# Mutating a minibinder against an EAL domain-containing protein

The target was an EAL domain-containing protein from Fundidesulfovibrio.

Target sequence: MNSLPRPFGPLTNLRSRDVFLRPLYELENRALAGIELSFAGLAAGSCVKPETLAGVLESIRGSLAPEAFVCVSLGENELSDPTYPEALASTFARTRSGTSNICLFFEDALFPRLGFAAMQQFVRFKRLGFRLGVDIINLQTIPALIVERLPADVLRLDPLDALALPGDPQSLRDIQDFSSFAANLLMLPAARGVRSQGQLNLLRDMGVRIGQGPVFSDIAPTSYPS

Starting binder sequence: STIDEIYDLYFELLKILFYLEKYYENGGDDDDDDYSDDTPEELEKKFKKIVKKIEKLIKDEDEEDKFKVKKLVKRAKLSMKIIKKKYQ

Co-folded model of the target and the binder:
């Protein structure tokens, strides 16, 4: 279960049931590192509206430490619309958050499929001051030569097949290779779907720094101030 | 601005890297690319010139921008080294 309680307050033109908040934790000390926004029910072919993102952030800003970062998972539409990066940056420039604590995640498989235009767009987000992440959706099919060329700050295993890790030597080797790959590129290794303390300890020992998942449900916030 | 120019130059480094990877994968067939008909040797030379230009431009920028750009240039250099080792 990766779902969070939905503690954020009301926003103009946004219903809370369409937005999910998922905390991110440092694996070293289990401290809250940030929060991830996920959106459900968006119209096909539409980008996440920048004002919707800014509105959600404004509603939860008081409950976040100043250094906490916010992750947003974006997709093909945001990589394809050449006006979207400036629109997003302009919207955040009108807020107190700015762009530097916002990390935009894209799935690795988007880049081989969409080609140079998507990579150019990724760089445009970077130029505007955003942090950037890449989600690795399958450890067996990482497009490594493409990923190493992206100016990403975070590389995240998503989803992690955590049930196989302790008993599967190949999965362990793949996670070790993943962590080494990220470290060699100066990317922060992260993981979703961490279920048990044993899995957490293994990932941390392999160099994974940030984690999300059911293992943190015992310390998950019971509410977020609005 | 200077930072905008640096990122435009960085994108040119990425185009060179992707062209060279495709070039070597296809045994020298580049009719599927929109990049120039420069040879791999000419592109490597261009790559090195662009890196030096980025390093020169960043000298007078603030420390946060220097750190970010230095990290990106290091990644680009590593990528070039890997391509050369794999195909040369």
């Amino acid at each position: 279960m990766n779902s969070l309680p939905r503690p954020f307050g009301p926003l103009t033109n946004l219903r809370s049931r369409d937005v999910f908040l998922r905390p991110l934790y440092e694996l070293e000390n289990r401290a809250l590192a940030g929060i991830e926004l996920s959106f459900a029910g968006l119209a096909a072919g539409s980008c996440v509206k920048p004002e919707t993102l800014a509105g959600v952030l404004e509603s939860i800003r008081g409950s976040l430490a100043p250094e906490a970062f916010v992750c947003v998972s974006l997709g093909e539409n945001e990589l394809s619309d050449p006006t979207y990066p400036e629109a997003l940056a302009s919207t955040f420039a009108r807020t107190r958050s700015g762009t530097s604590n916002i990390c935009l995640f894209f799935e690795d498989a988007l880049f081989p499929r969409l080609g140079f235009a998507a990579m150019q767009q990724f760089v445009r987000f970077k130029r505007l001051g955003f942090r950037l992440g890449v989600d690795i959706i399958n450890l067996q099919t990482i497009p490594a030569l493409i990923v190493e060329r992206l100016p990403a700050d975070v590389l995240r295993l998503d989803p992690l097949d955590a049930l196989a890790l302790p008993g599967d030597p190949q999965s362990l080797r793949d996670i070790q290779d993943f962590s080494s790959f990220a470290a060699n590129l100066l990317m922060l290794p992260a993981a979703r779907g961490v279920r048990s303390q044993g899995q957490l300890n293994l990932l941390r020992d392999m160099g994974v720094r940030i984690g999300q998942g059911p293992v943190f449900s015992d310390i998950a916030p019971t509410s977020y101030p609005s | 601005s200077t930072i905008d120019e640096i990122y435009d130059l960085y994108f040119e480094l990425l185009k060179i890297l992707f062209y060279l990877e495709k070039y070597y994968e296809n045994g020298g067939d580049d009719d599927d690319d929109d990049y120039s008909d420069d040879t791999p040797e000419e592109l490597e030379k261009k790559f090195k010139k662009i890196v030096k230009k980025i390093e020169k431009l960043i000298k007078d920028e603030d420390e946060e921008d220097k750190f970010k750009v230095k990290k990106l240039v290091k990644r680009a250099k590593l990528s070039m080294k890997i391509i050369k080792k794999k195909y040369q």

Every structure and binding outcome here came from computation rather than experiment.

## Y10->F, K15->L and R75->I

In the starting binder, the initial reference, Y10 hydrogen-bonded to the target's R149 backbone and lay against P151. Binder K15 grazed target F116, and R75 hydrogen-bonded to the target backbone at A152 and L185.

Upon these mutations, the complex was predicted to form less readily. No reliable pose emerged, although losing backbone hydrogen bonds was a plausible cost.

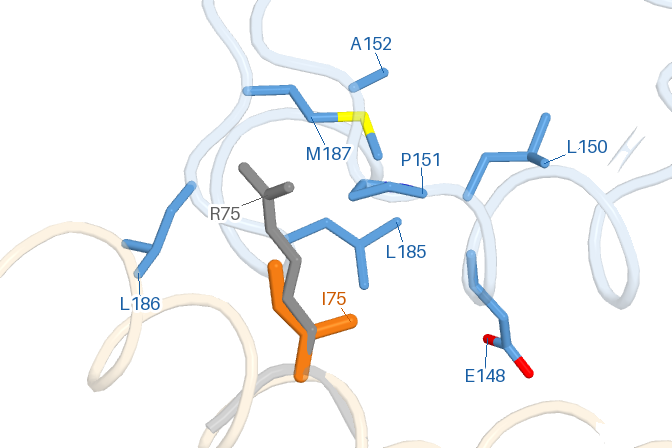
R75->I overlaid on the reference pose near target A152 and L185, with the old side chain gray, the new one orange and target residues blue. Here and below, any dashes link polar atoms that lie close in one sampled model; the text counts only contacts that most of the models share.

## L17->G, E21->D and R75->K

On binder helix 1, L17 rested on target R149, while E21 formed a salt bridge with that arginine and touched L145. On helix 3, R75 bonded to the target's A152 and L185 backbone.

For predicted binding, the combination was highly beneficial, and it became the reference. The G17 backbone hydrogen-bonded to target R149, D21 kept the salt bridge despite approaching target E148, and K75 bonded to the target backbone at L150 and A152. Smaller residues may have accommodated R149 better, but no mutation was tested alone.

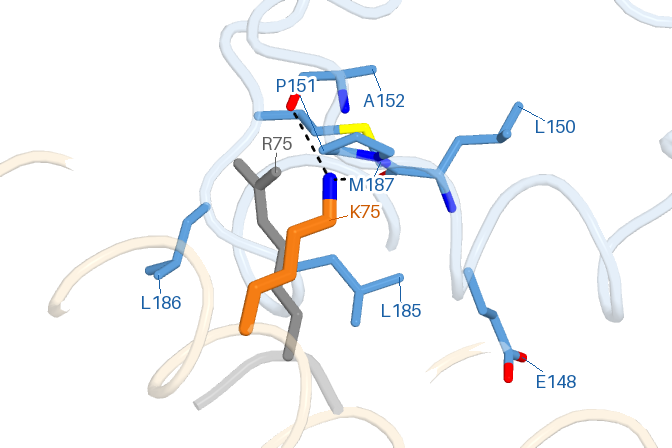
R75->K beside target L150, A152 and L185.

## F18->D and S79->N

Binder F18, on helix 1, lay against target F116 and I146, while S79, on helix 3, skimmed target E148, R149 and L185.

This variant was predicted to bind far worse, and it could not be placed with confidence. Replacing an aromatic ring with a carboxylate beside hydrophobic residues was the likelier problem.

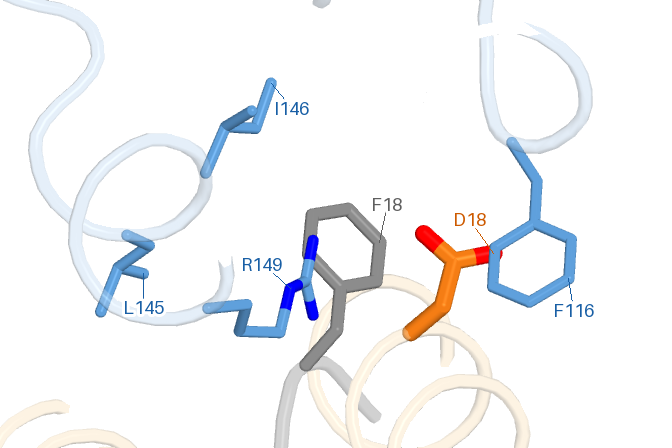
F18->D near target F116 and I146.

## D21->F and I83->Q

Binder D21 paired with target R149 and touched L145, and I83, on helix 3, leaned on the same arginine.

Against the reference, the predicted outcome was a loss. F21 met target P143, L145 and I146, while Q83 touched L145 and hydrogen-bonded to R149. These contacts perhaps failed to repay the lost salt bridge.

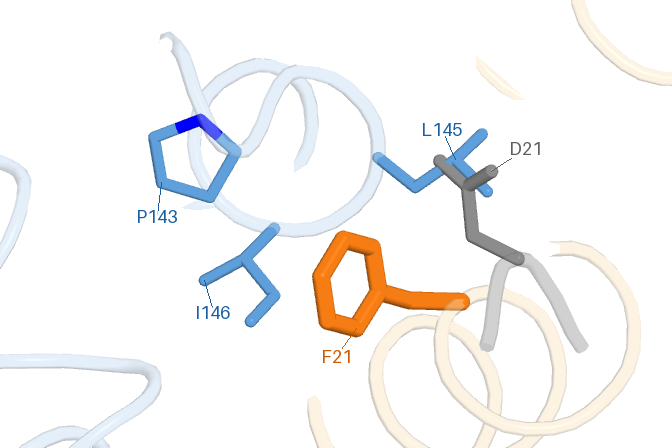
D21->F near target P143, L145 and I146, with the old binder overlaid on the new pose.

## Y7->K and I83->M

Binder Y7, on helix 1, lay along target K126 and R127, and I83 touched target R149.

Upon mutation, the complex was predicted to form far less readily, with no dependable pose. A lysine facing two basic residues may have exchanged aromatic packing for repulsion, though M83 could also have contributed.

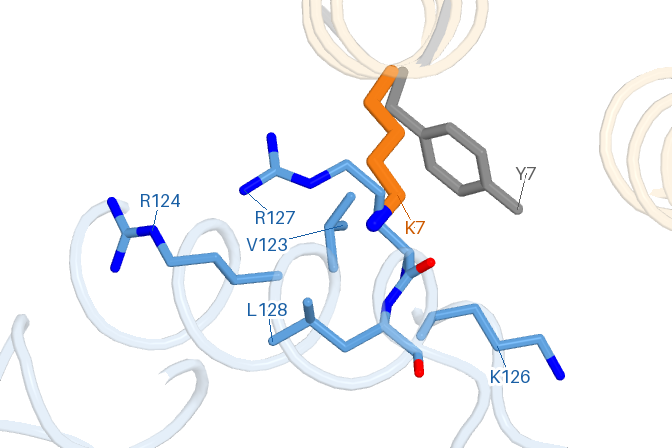
Y7->K overlaid on the reference pose near target K126 and R127.

## K75->D and K86->I

Binder K75 donated hydrogen bonds to the target's L150 and A152 backbone. Farther along helix 3, K86 only brushed target L145 and E148.

For modelled binding, the pair was severely detrimental. The pose was uncertain, but aspartate cannot donate hydrogen bonds to backbone carbonyls as lysine does, which offered a likely explanation.

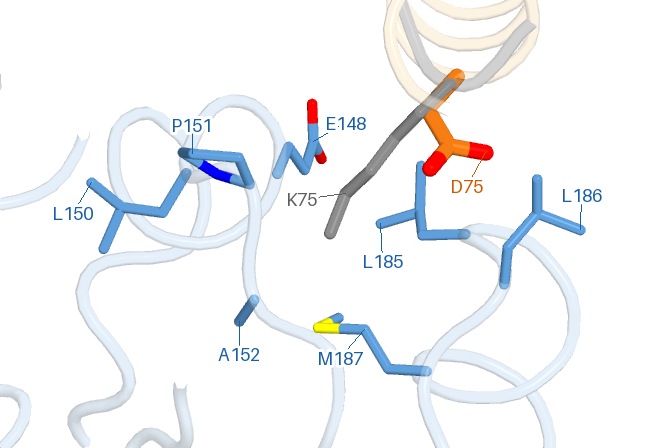
K75->D overlaid on the reference pose near target L150 and A152.

## L14->M and K15->E

In the middle of binder helix 1, L14 contacted target R149, and K15 contacted target F116.

The variant was expected to bind worse. M14 reached target V123 and L150 as well as R149, and E15 stayed on F116. Contacts shifted elsewhere, with binder Y19 leaving F116, but no clear cause stood out.

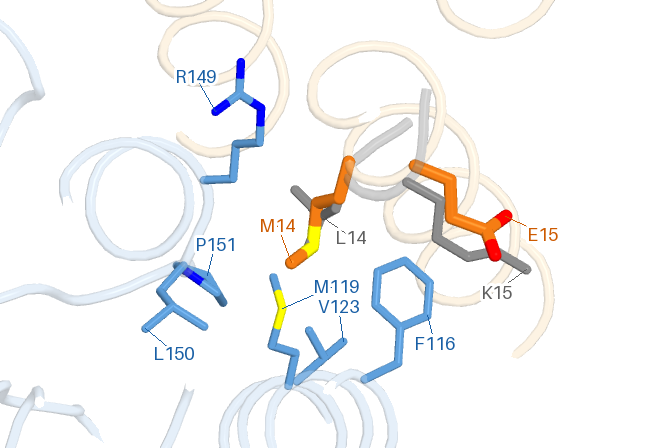
L14->M and K15->E near target F116, V123, R149 and L150.

## G17->L, K75->R and S79->A

Binder G17 bonded through its backbone to target R149, K75 bonded to the target's L150 and A152 backbone, and S79 made only glancing contact.

The computed outcome was a large loss. L17 kept the hydrogen bond and R75 added one to the target's L185 backbone, yet binder Y7 and L72 left target K126, and F18 left target I146. Restoring the two larger starting residues may have displaced packing elsewhere, although A79 could have shared the blame.

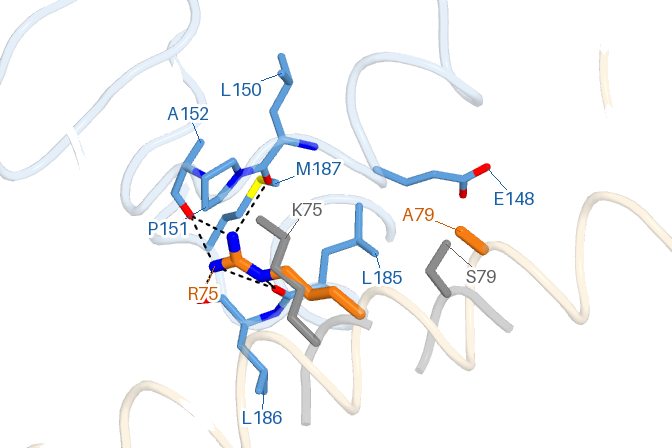
K75->R and S79->A near target L150, A152, L185 and M187.

## Y7->E and Y10->I

Binder Y7 rested on target K126 and R127, and Y10 on target V123 and P151.

With both tyrosines replaced, the complex was predicted to form much less readily, and no trustworthy pose resulted. Any attraction between glutamate and the basic target residues apparently could not offset losing both rings.

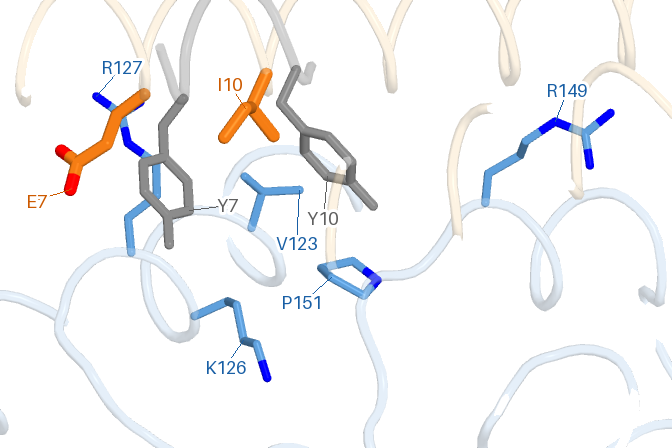
Y7->E and Y10->I near target V123, K126, R127 and P151.

## L14->P and L78->I

Binder L14 touched target R149, and L78, on helix 3, touched target L186.

For predicted binding, these mutations were strongly detrimental. Both new residues kept those partners, so the contacts explained little. Proline, which lacks a backbone amide hydrogen, may have distorted helix 1.

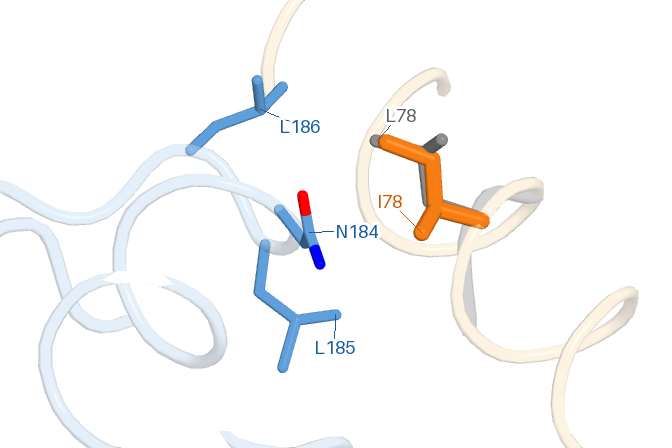
L78->I beside target N184, L185 and L186.

## K71->F and L72->V

On binder helix 3, K71 formed a salt bridge with target D153, and L72 sat against target K126 and P151.

This variant was predicted to bind better and became the reference. F71 spread across target K126, P151, A152 and D153, while V72 retained only faint contact. The ring's broad packing probably outweighed the salt bridge, though the two mutations were not separated.

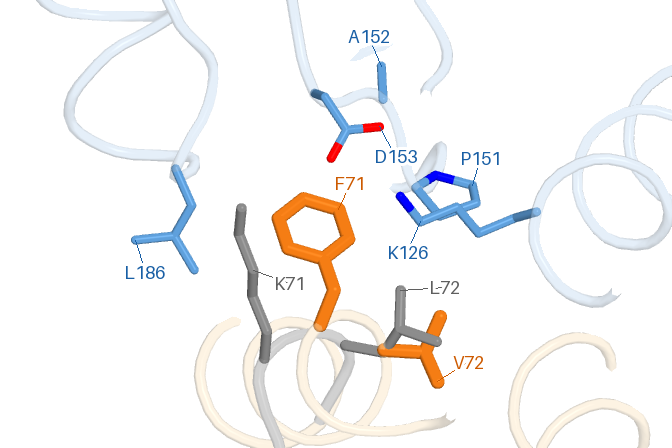
K71->F and L72->V near target K126, P151, A152 and D153.

## D33->E and K70->E

Neither D33, in a binder loop, nor K70, on helix 3, touched the target consistently.

The predicted outcome was essentially a tie, and the reference was kept. Neither glutamate found a lasting partner, which suggested that both lay outside the interface.

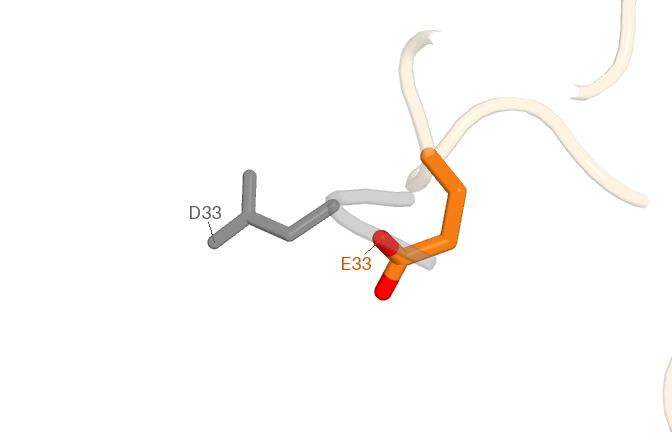
D33->E, with no target residue near enough to draw.

## Y19->W, F71->Q and K75->I

Binder Y19, on helix 1, touched target F116, and F71 covered the patch around target P151. K75 by now bonded to the target backbone at L150 and L185.

Upon these mutations, the modelled complex formed less readily. W19 lost steady contact, Q71 hydrogen-bonded to target K126 and the A152 and L185 backbone, and I75 rested on target R149 and P151. The new polar contacts seemingly did not replace the aromatic packing and lysine's hydrogen bonds.

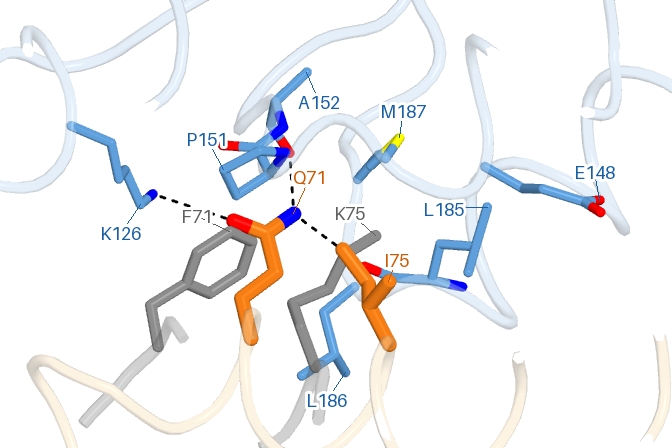
F71->Q and K75->I near target K126, P151, A152 and L185.

## Y10->R and Y19->E

Binder Y10 bonded to the target's R149 backbone and lay on P151, while Y19 met target F116.

For computed binding, the pair was very detrimental, and the pose remained unresolved. Arginine near target R149 and glutamate beside nonpolar F116 may both have been poor matches.

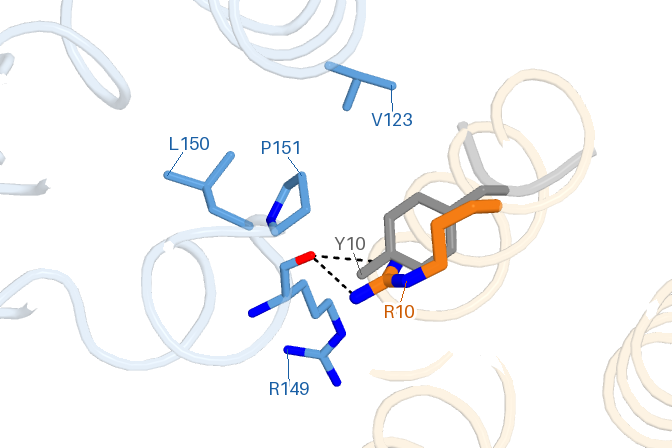
Y10->R near target V123, R149 and P151.

## L14->I and K86->R

Binder L14 contacted target M119 and R149. K86 now formed a salt bridge with target E148, close to the like charge of R149.

The variant was expected to bind better and was carried forward as the reference. I14 and R86 kept the same partners, so their contacts did not explain the gain. Binder D21 no longer sat near target E148, which may have eased repulsion.

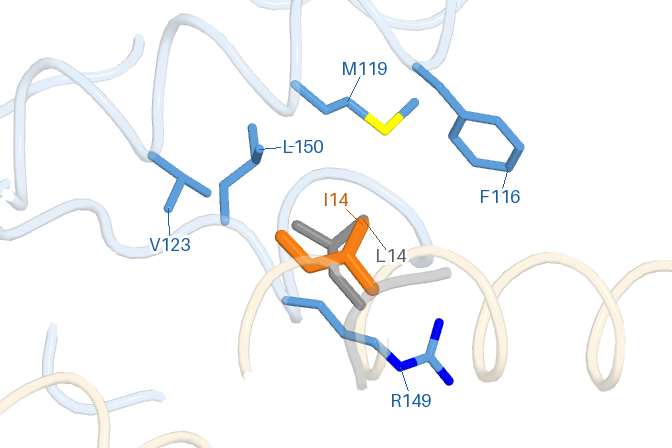
L14->I near target M119 and R149.

## D33->E and D34->F

Neither of these binder loop aspartates held a steady contact with the target.

The predicted outcome was about even, leaving the reference unchanged. F34 reached target F116, but packing from a presumably flexible loop seemed to add little.

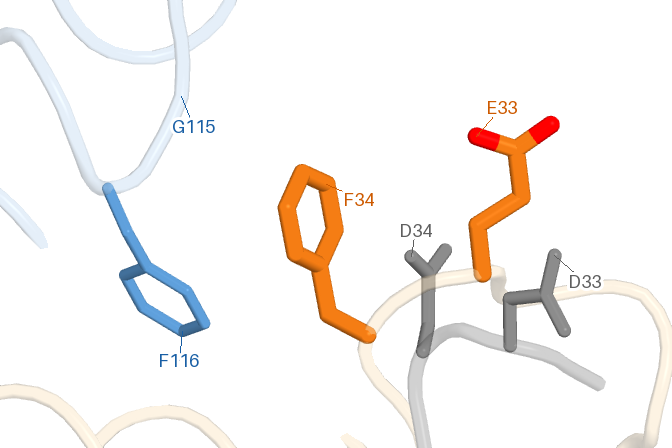
D33->E and D34->F with target G115 and F116.

## What the predictions favored

The best design carried L14->I, L17->G, E21->D, K71->F, L72->V, R75->K and K86->R. It had a confidently modelled interface and was predicted to bind far better than the starting binder.

Final binder sequence: STIDEIYDLYFELIKIGFYLDKYYENGGDDDDDDYSDDTPEELEKKFKKIVKKIEKLIKDEDEEDKFKVKFVVKKAKLSMKIIKKRYQ

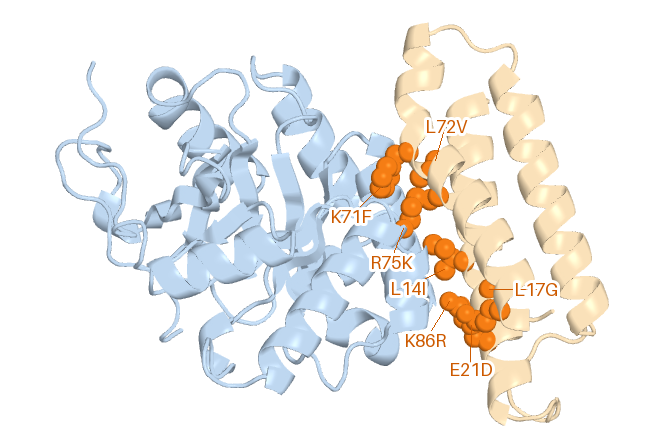
The final complex, with the target pale blue, the binder pale orange and side chains that differ from the start as orange spheres.

On binder helix 1, the predictions favored an aromatic and aliphatic face. Y7 lay on target V123, K126 and R127, Y10 on target P151, and I14 on target M119 and R149, while F11, F18 and Y19 gathered around target F116. Acidic residues flanked this face, D4 pairing with target R127 and D21 with target R149. Glycine at 17 was favored over leucine, though only in combination with other mutations.

On helix 3, they favored phenylalanine at 71 against target P151, lysine at 75 to donate hydrogen bonds to the target backbone, leucine at 78 against target L185 and L186, and arginine at 86 opposite target E148. The mutations at binder positions 33, 34 and 70 made little difference.

The predictions argued against charged replacements for the helix 1 aromatics, proline within that helix, giving up the salt bridge at 21, and acidic or nonpolar residues at 75. Because every variant combined mutations, each of these single-position preferences remained an inference.